# Reshaping a nanobody against a Xylella single-stranded DNA-binding protein

The surface our nanobody covered was a stretch of strands and loops, with exposed hydrophobic side chains flanked by charged ones. It belonged to the single-stranded DNA-binding protein of Xylella fastidiosa.

Here is the target: MSIVRVKDTVLIERSVNTKMGPQVFREQRASVVMGGAYETVFNLKLGTDPLYFTGDYLIHPDSYGTDDYGNLVLRRIKLISLSSALKEFASKESVSLVSSKVA

And the starting nanobody: QVQLQESGGGLVQPGGSLRLSCAASGFILDDDNISWVRQAPEKGLEWVSTIIYGGARTYYKDSVKGRFTVSRDNAKNTLYLQMNSLKPEDAAQYYCARISEEDVDEDGDEPDLRGQGTQVTVSS

In silico complex, binder last:
Amino acid sequence: MSIVRVKDTVLIERSVNTKMGPQVFREQRASVVMGGAYETVFNLKLGTDPLYFTGDYLIHPDSYGTDDYGNLVLRRIKLISLSSALKEFASKESVSLVSSKVA
Amino acid sequence: QVQLQESGGGLVQPGGSLRLSCAASGFILDDDNISWVRQAPEKGLEWVSTIIYGGARTYYKDSVKGRFTVSRDNAKNTLYLQMNSLKPEDAAQYYCARISEEDVDEDGDEPDLRGQGTQVTVSS
Repeated sequence: MSIVRVKDTVLIERSVNTKMGPQVFREQRASVVMGGAYETVFNLKLGTDPLYFTGDYLIHPDSYGTDDYGNLVLRRIKLISLSSALKEFASKESVSLVSSKVA
Repeated sequence: QVQLQESGGGLVQPGGSLRLSCAASGFILDDDNISWVRQAPEKGLEWVSTIIYGGARTYYKDSVKGRFTVSRDNAKNTLYLQMNSLKPEDAAQYYCARISEEDVDEDGDEPDLRGQGTQVTVSS
């Protein structure tokens, strides 16, 4: 299960002059938690989205699409909080997450 | 499918006006920087205008400033290029295009998305 971790709320605005004109990107640093203790750092492209709070996330289904050949591809990565995703699964599939007593 | 489609080209007299449209499907235009570029016969692509995500900033090639205006209708997910005071040197195939956010730099930028283009002809 791929976890995306956000450790700060620093906005990175990156400006580039290109052959196709000026470009400005809004980014936020995140990492994919790999097997073991490794994390792979990347810049999350925000567009007009607000910054993500710190925490652990899953990749939202809206991040996926298909190319012209029918291959699954990532487009703009969107995140859903781990807690929100678990609540959705619990409401659909299992009462055990909802009915568990807090120790 | 992620797609851009240009329209609105045609034949005009010098000094005339046209409004080009760029309709997007499969993604939200407001989230991306979108450029208008053009290509005359036997020439390379030439940058014309850019609108930055959220519409906060617009940029124009010097030779079109004051004559061309880029705008966006977010409800229709459509970008426009209003071209006034057209000159023979403006005749070209016009494209709206997006550059990949992941690999952009000054030297090797190719659009990750563009349409088939729309032809603008200015008769003398």

None of these binders was ever made or assayed; every structure and binding effect was computed. Numbering runs sequentially along each chain, without an antibody scheme. A script chose the mutations, and each mutant was built on and compared with the best design so far, the incumbent.

## Serine 35 to tyrosine, glutamate 101 to tyrosine

At the outset, the binder's Ser35 hydrogen-bonded to the backbone of target Met20. Its Glu101, in CDR3, lay against target Phe25 and Lys45 and formed a salt bridge with Arg76.

This mutant was predicted to be damaging. It had no reliable pose, so crowding at position 35 and a lost charge were only possible explanations.

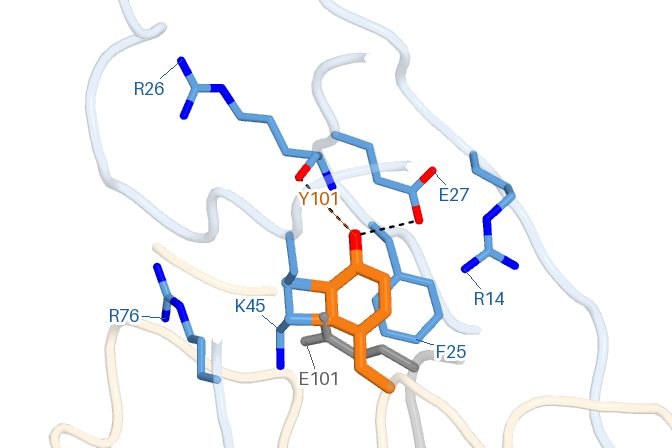
Glutamate 101 to tyrosine, old side chain gray and new orange, with target Arg14, Phe25, Glu27, Lys45 and Arg76 in blue. Throughout, dashed lines are the polar contacts of just the one model drawn; some don't hold up in repeat predictions, and the text doesn't count them.

## Serine 35 to glycine, tyrosine 59 to glutamine

The binder's Ser35 met a target loop at Met20, and its Tyr59 met target Pro22 just beyond it.

Replacing them was predicted to be severely damaging, and the binder could not be placed with confidence. Removing a hydroxyl and an aromatic ring may have left that loop poorly supported.

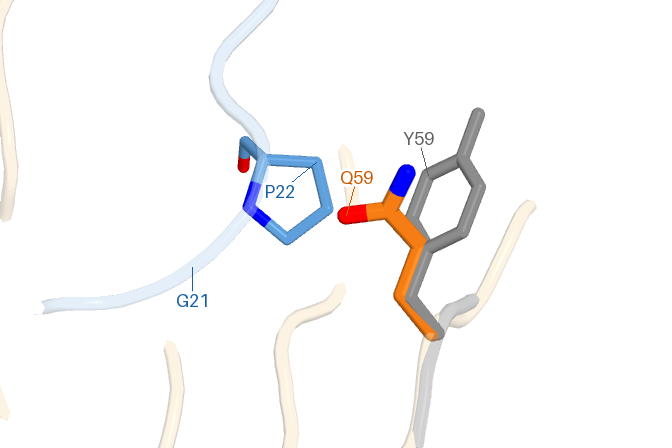
Tyrosine 59 to glutamine, overlaid on the earlier pose, beside target Gly21 and Pro22.

## Asparagine 33 to tryptophan, isoleucine 52 to phenylalanine

The binder's Asn33 hydrogen-bonded to target Gln23 and the backbone of Val24, while its Ile52 rested against both.

The pair was predicted to be highly damaging. No dependable pose emerged; perhaps large rings could not fit so close to the target strand.

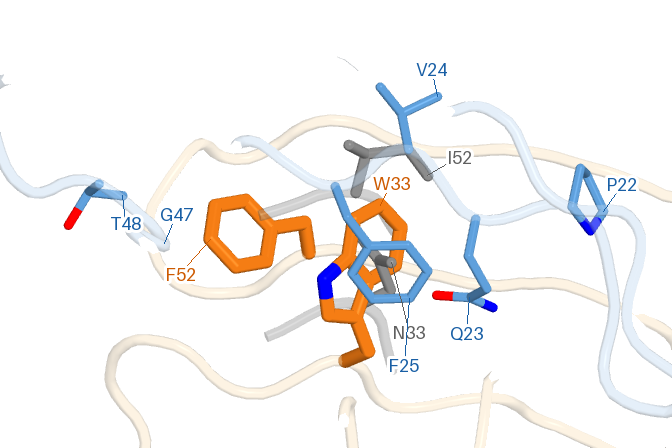
Asparagine 33 to tryptophan and isoleucine 52 to phenylalanine, near target Gln23, Val24 and Phe25.

## Aspartate 30 to glycine, alanine 56 to serine

In CDR1, Asp30 only grazed target Thr48; in CDR2, Ala56 had no lasting contact.

These mutations were predicted to be advantageous, and both entered the incumbent. Neither new residue steadily touched the target. However, binder Ser35 gained packing against target Met20 and a hydrogen bond to Gln23, and framework Trp47 bonded to the Met20 backbone. Binder Asp31 lost hydrogen bonds but also moved clear of target Asp49's like charge. The benefit may have been indirect, and neither mutation could be credited alone.

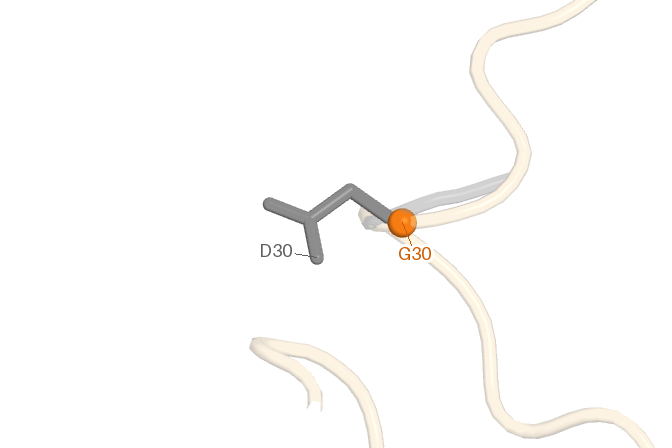
Aspartate 30 to glycine, the old binder overlaid on the new pose, with no target residue near enough to draw.

## Serine 100 to isoleucine, glycine 108 to leucine

Within CDR3, Ser100 brushed target Phe25, and Gly108 had no steady partner.

The mutant was predicted to be strongly damaging. Ile100 made no stable contact, while Leu108 met target Thr18 and the Lys19 backbone. Elsewhere, the binder lost some contacts with target Met20 and a salt bridge to Arg76, which may have outweighed the gains.

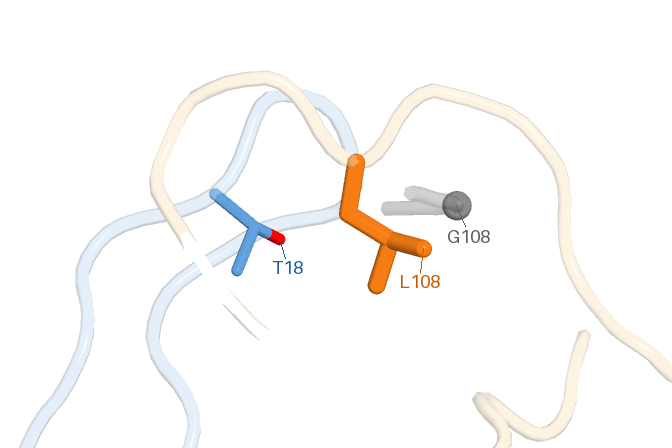
Glycine 108 to leucine, beside target Thr18.

## Asparagine 33 to proline, tyrosine 59 to phenylalanine

Binder Asn33 supplied hydrogen bonds to target Gln23 and Val24, and binder Tyr59 covered target Pro22.

This combination was predicted to be very damaging and gave no trustworthy pose. Proline cannot donate hydrogen bonds and constrains the backbone, making it a plausible, though unisolated, cause.

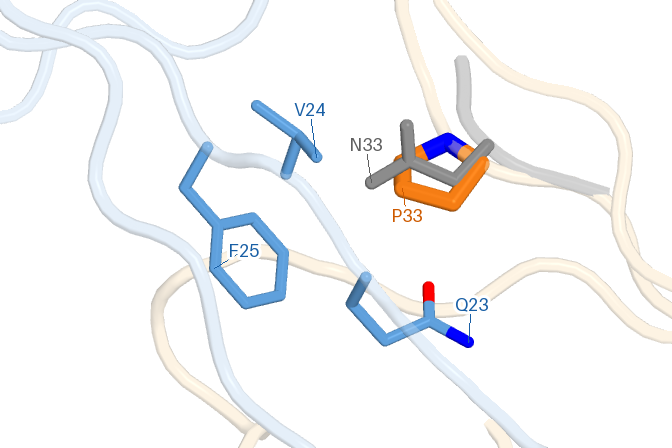
Asparagine 33 to proline, overlaid on the earlier pose, with target Gln23, Val24 and Phe25.

## Arginine 57 to lysine, aspartate 105 to serine, glutamate 110 to aspartate

Salt bridges joined binder Arg57 to target Glu13, and binder Asp105 to target Arg14 and Lys45. The binder's Glu110 scarcely reached target Met20.

Together the mutations were predicted to be severely damaging. Lys57 and Asp110 had no steady partners, and Ser105 only skimmed target residues 16 to 18. Lost charge pairing probably mattered; even lysine, still positive, did not keep arginine's bridge.

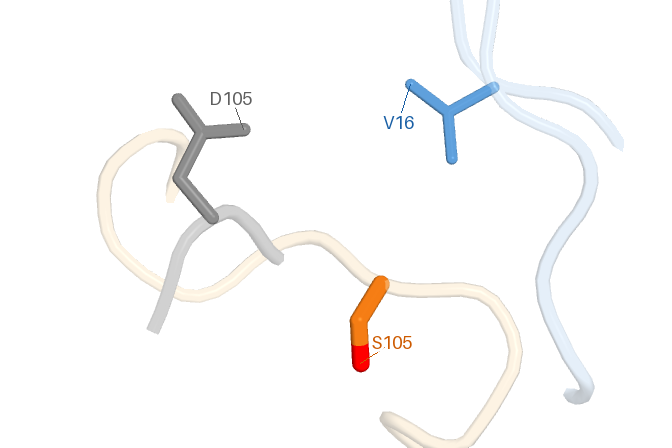
Aspartate 105 to serine, the old binder overlaid on the new pose, near target Val16.

## Aspartate 31 to asparagine, serine 35 to tryptophan, threonine 50 to serine

The binder's Asp31 leaned on target Thr48. Its Ser35 and Thr50 both bonded to the target's Met20 backbone, also contacting Gln23 and Pro22 respectively.

The result was predicted to be highly damaging, with the pose left uncertain. Tryptophan may have overfilled the space beside that loop.

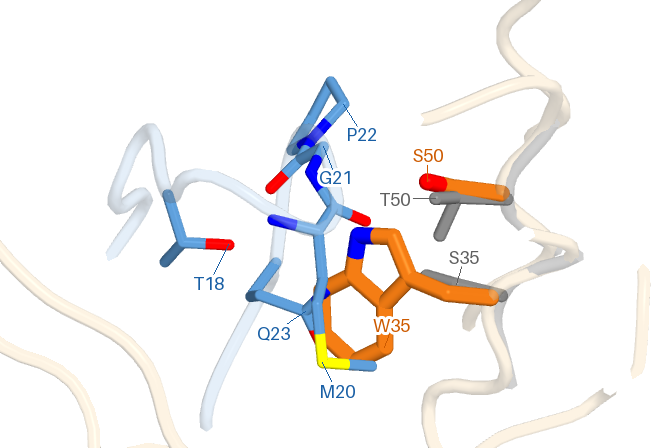
Serine 35 to tryptophan and threonine 50 to serine, overlaid on the earlier pose, around target Met20, Pro22 and Gln23.

## Serine 35 to aspartate, glutamate 102 to aspartate

Binder Ser35 hydrogen-bonded to target Met20 and Gln23, and binder Glu102 paired with target Arg76.

The exchange was predicted to be damaging. Asp35 kept the Gln23 bond but lost the one to the Met20 backbone, a bond that binder Trp47 and Thr50 also lost. The shorter Asp102 paired with target Lys45 instead. Either rearrangement could have been responsible.

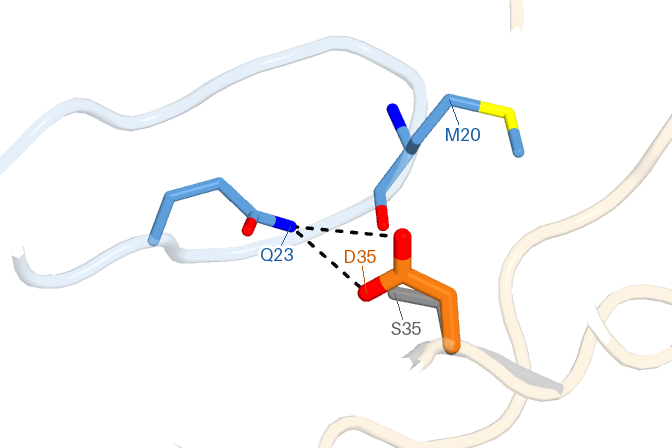
Serine 35 to aspartate, the old binder overlaid on the new pose, with target Met20 and Gln23.

## Aspartate 31 to threonine, arginine 98 to phenylalanine

Here the binder's Asp31 sat against target Thr48, and its Arg98 made only glancing contact with target Met20.

The pair was predicted to be tolerated, a near tie that left the incumbent in place. Thr31 and Phe98 reproduced those contacts, suggesting that neither original charge was essential.

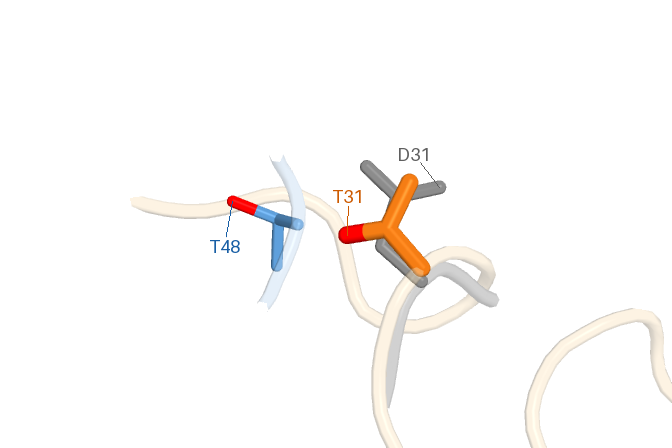
Aspartate 31 to threonine, beside target Thr48.

## Tyrosine 53 to threonine, glutamate 101 to histidine, glutamate 102 to aspartate

Binder Tyr53 bonded to target Glu13 and covered Val24 and Arg26. In CDR3, Glu101 and Glu102 bridged to target Arg14 and Arg76 respectively.

This mutant was predicted to be strongly damaging. Thr53 touched only target Thr48, His101 hydrogen-bonded to target Arg14 and Glu27, and Asp102 switched to target Lys45. These contacts apparently could not replace the aromatic packing and arginine salt bridges.

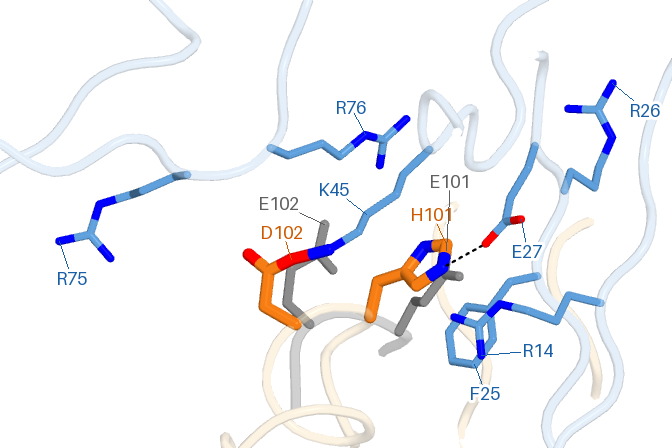
Glutamate 101 to histidine and glutamate 102 to aspartate, among target Arg14, Phe25, Glu27, Lys45 and Arg76.

## Isoleucine 99 to valine, serine 100 to aspartate, glutamate 102 to aspartate

Along CDR3, Ile99 nestled against target Met20 and Gln23, Ser100 grazed target Phe25, and Glu102 engaged target Arg76.

Changing them was predicted to be damaging. Val99 retained its partners, Asp100 had none, and Asp102 again turned to target Lys45. Contacts from binder Ser35 and Trp47 to the Met20 region thinned, possibly contributing.

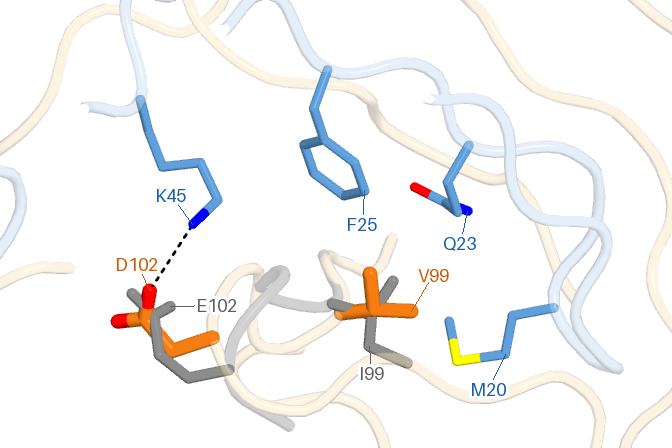
Isoleucine 99 to valine and glutamate 102 to aspartate, the old binder overlaid on the new pose, with target Met20, Gln23, Phe25 and Lys45.

## Serine 35 to methionine, alanine 97 to phenylalanine, isoleucine 99 to asparagine

Binder Ser35, Ala97 and Ile99 all lay against target Met20, with Ser35 and Ile99 also reaching target Gln23.

These mutations were predicted to be very damaging, and no convincing pose was found. Added bulk and a polar replacement for isoleucine may have spoiled the pocket around the target's methionine.

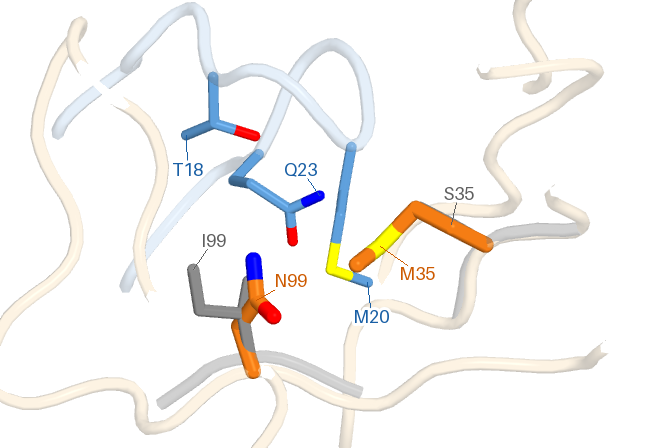
Serine 35 to methionine and isoleucine 99 to asparagine, overlaid on the earlier pose, with target Thr18, Met20 and Gln23.

## Arginine 57 to glutamine, arginine 98 to tryptophan, glutamate 102 to glutamine

The binder's Arg57 and Glu102 paired with target Glu13 and Arg76, while its Arg98 brushed target Met20.

Neutralizing these positions was predicted to be severely damaging. None of the replacements held a steady contact, and the pose shifted, as might be expected if the salt bridges had helped orient the binder.

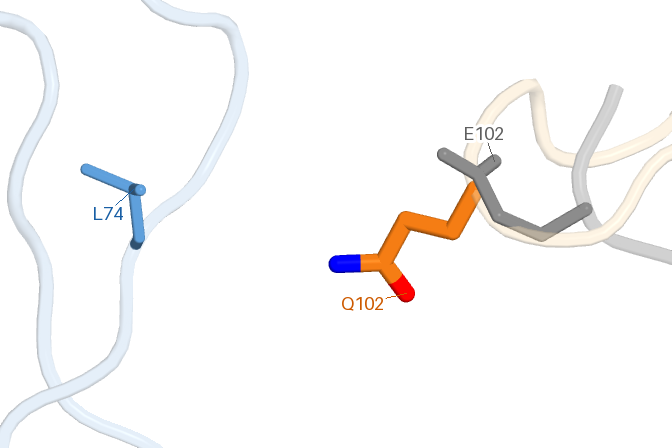
Glutamate 102 to glutamine, the old binder overlaid on the new pose, near target Leu74.

## Aspartate 32 to serine, serine 100 to isoleucine, glycine 108 to leucine

In the incumbent, Asp32 lightly touched target Thr48, Ser100 skimmed target Phe25, and Gly108 had no regular partner.

The trio was predicted to be advantageous, and all three joined the incumbent. Ile100 merely grazed Phe25, and Ser32 and Leu108 made no lasting contact. Binder Tyr53 traded its bond to target Glu13 for contacts with target Phe25 and the Arg26 backbone, and binder Asp31 regained its bond to Thr48. Because the two CDR3 mutations had fared badly by themselves, Ser32 made the difference in this setting, perhaps by letting neighboring loops settle differently.

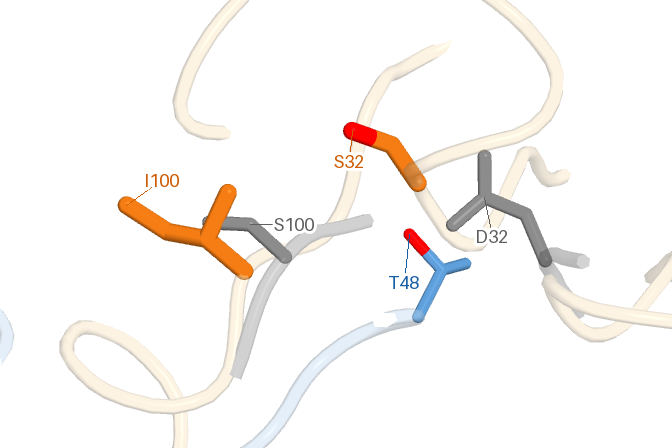
Serine 100 to isoleucine and aspartate 32 to serine, with target Thr48.

## Asparagine 33 to valine, glycine 54 to tyrosine, glutamate 101 to methionine

Binder Asn33 bonded to target Gln23 and Val24, and binder Gly54 grazed target Thr48. The binder's Glu101 paired with target Arg14 and lay against Phe25, Glu27 and Lys45.

This set was predicted to be highly damaging, leaving the pose unresolved. Hydrophobic replacements could supply neither asparagine's side-chain hydrogen bonds nor glutamate's charge, a plausible explanation.

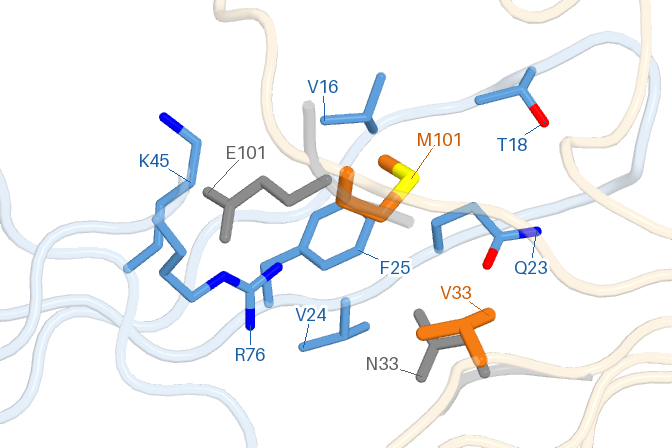
Glutamate 101 to methionine and asparagine 33 to valine, overlaid on the earlier pose, among target Gln23, Val24, Phe25, Lys45 and Arg76.

## Tyrosine 53 to arginine, arginine 57 to threonine

In CDR2, Tyr53 spanned target Phe25, Arg26, Gly47 and Thr48, while Arg57 engaged target Glu13.

Relocating the arginine was predicted to be strongly damaging. Thr57 had no steady partner, and Arg53 took over the Glu13 bridge but sat beside the target's positive Arg26. Repulsion and lost aromatic packing probably both counted.

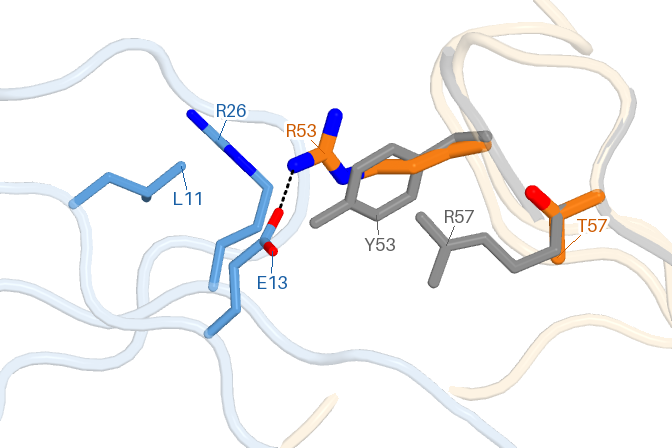
Tyrosine 53 to arginine and arginine 57 to threonine, the old binder overlaid on the new pose, with target Leu11, Glu13 and Arg26.

## Aspartate 31 to proline, glutamate 101 to leucine, glutamate 102 to phenylalanine

The binder's Asp31 hydrogen-bonded to target Thr48, and its Glu101 and Glu102 bridged to target Arg14 and Arg76.

The mutant was predicted to be severely damaging. Pro31 still touched Thr48, Leu101 met Arg76, and Phe102 found target Val16 and Phe25. That packing apparently could not repay the lost salt bridges and hydrogen bonds.

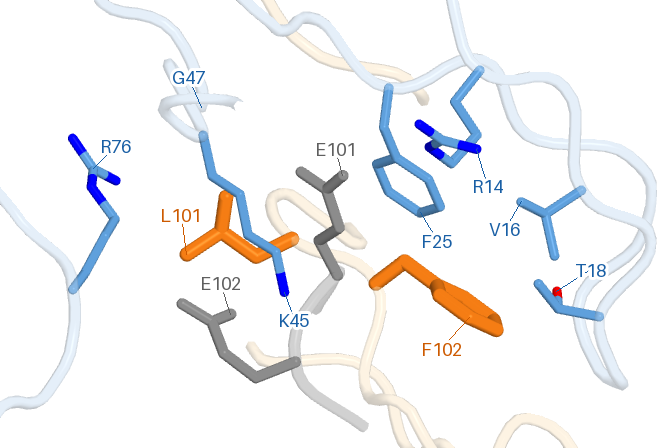
Glutamate 101 to leucine and glutamate 102 to phenylalanine, among target Arg14, Val16, Phe25, Lys45 and Arg76.

## What the predictions favored

The best design carried Gly30, Ser32, Ser56, Ile100 and Leu108. It had a confidently modelled interface and was predicted to be far better than the start.

Its sequence was: QVQLQESGGGLVQPGGSLRLSCAASGFILGDSNISWVRQAPEKGLEWVSTIIYGGSRTYYKDSVKGRFTVSRDNAKNTLYLQMNSLKPEDAAQYYCARIIEEDVDEDLDEPDLRGQGTQVTVSS

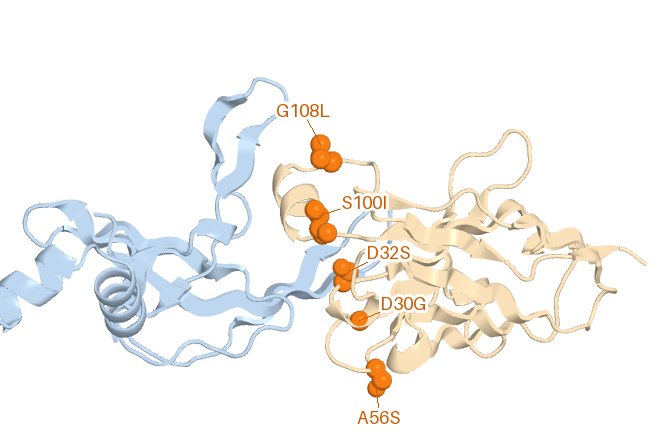
The final complex, target pale blue and binder pale orange, with side chains that differ from the start as orange spheres.

The gains came at the margins of the interface, and both included removing a CDR1 aspartate. Since mutations always came in groups, individual preferences remained inferences.

At the center, the predictions favored a pocket for target Met20, built from the binder's small, polar Ser35 and Thr50, aromatic Trp47 and aliphatic Ile99. Along target residues 22 to 26, they favored hydrogen bonding from binder Asn33 and packing from Ile52, Tyr53 and Tyr59. Around that core they favored complementary charges: binder Arg57 for target Glu13, and binder Glu101, Glu102 and Asp105 for target Arg14, Lys45 and Arg76. The changes to avoid in the binder were crowding the methionine pocket, replacing Asn33 or Ser35, removing the ring at 53, and shortening or neutralizing those charged side chains.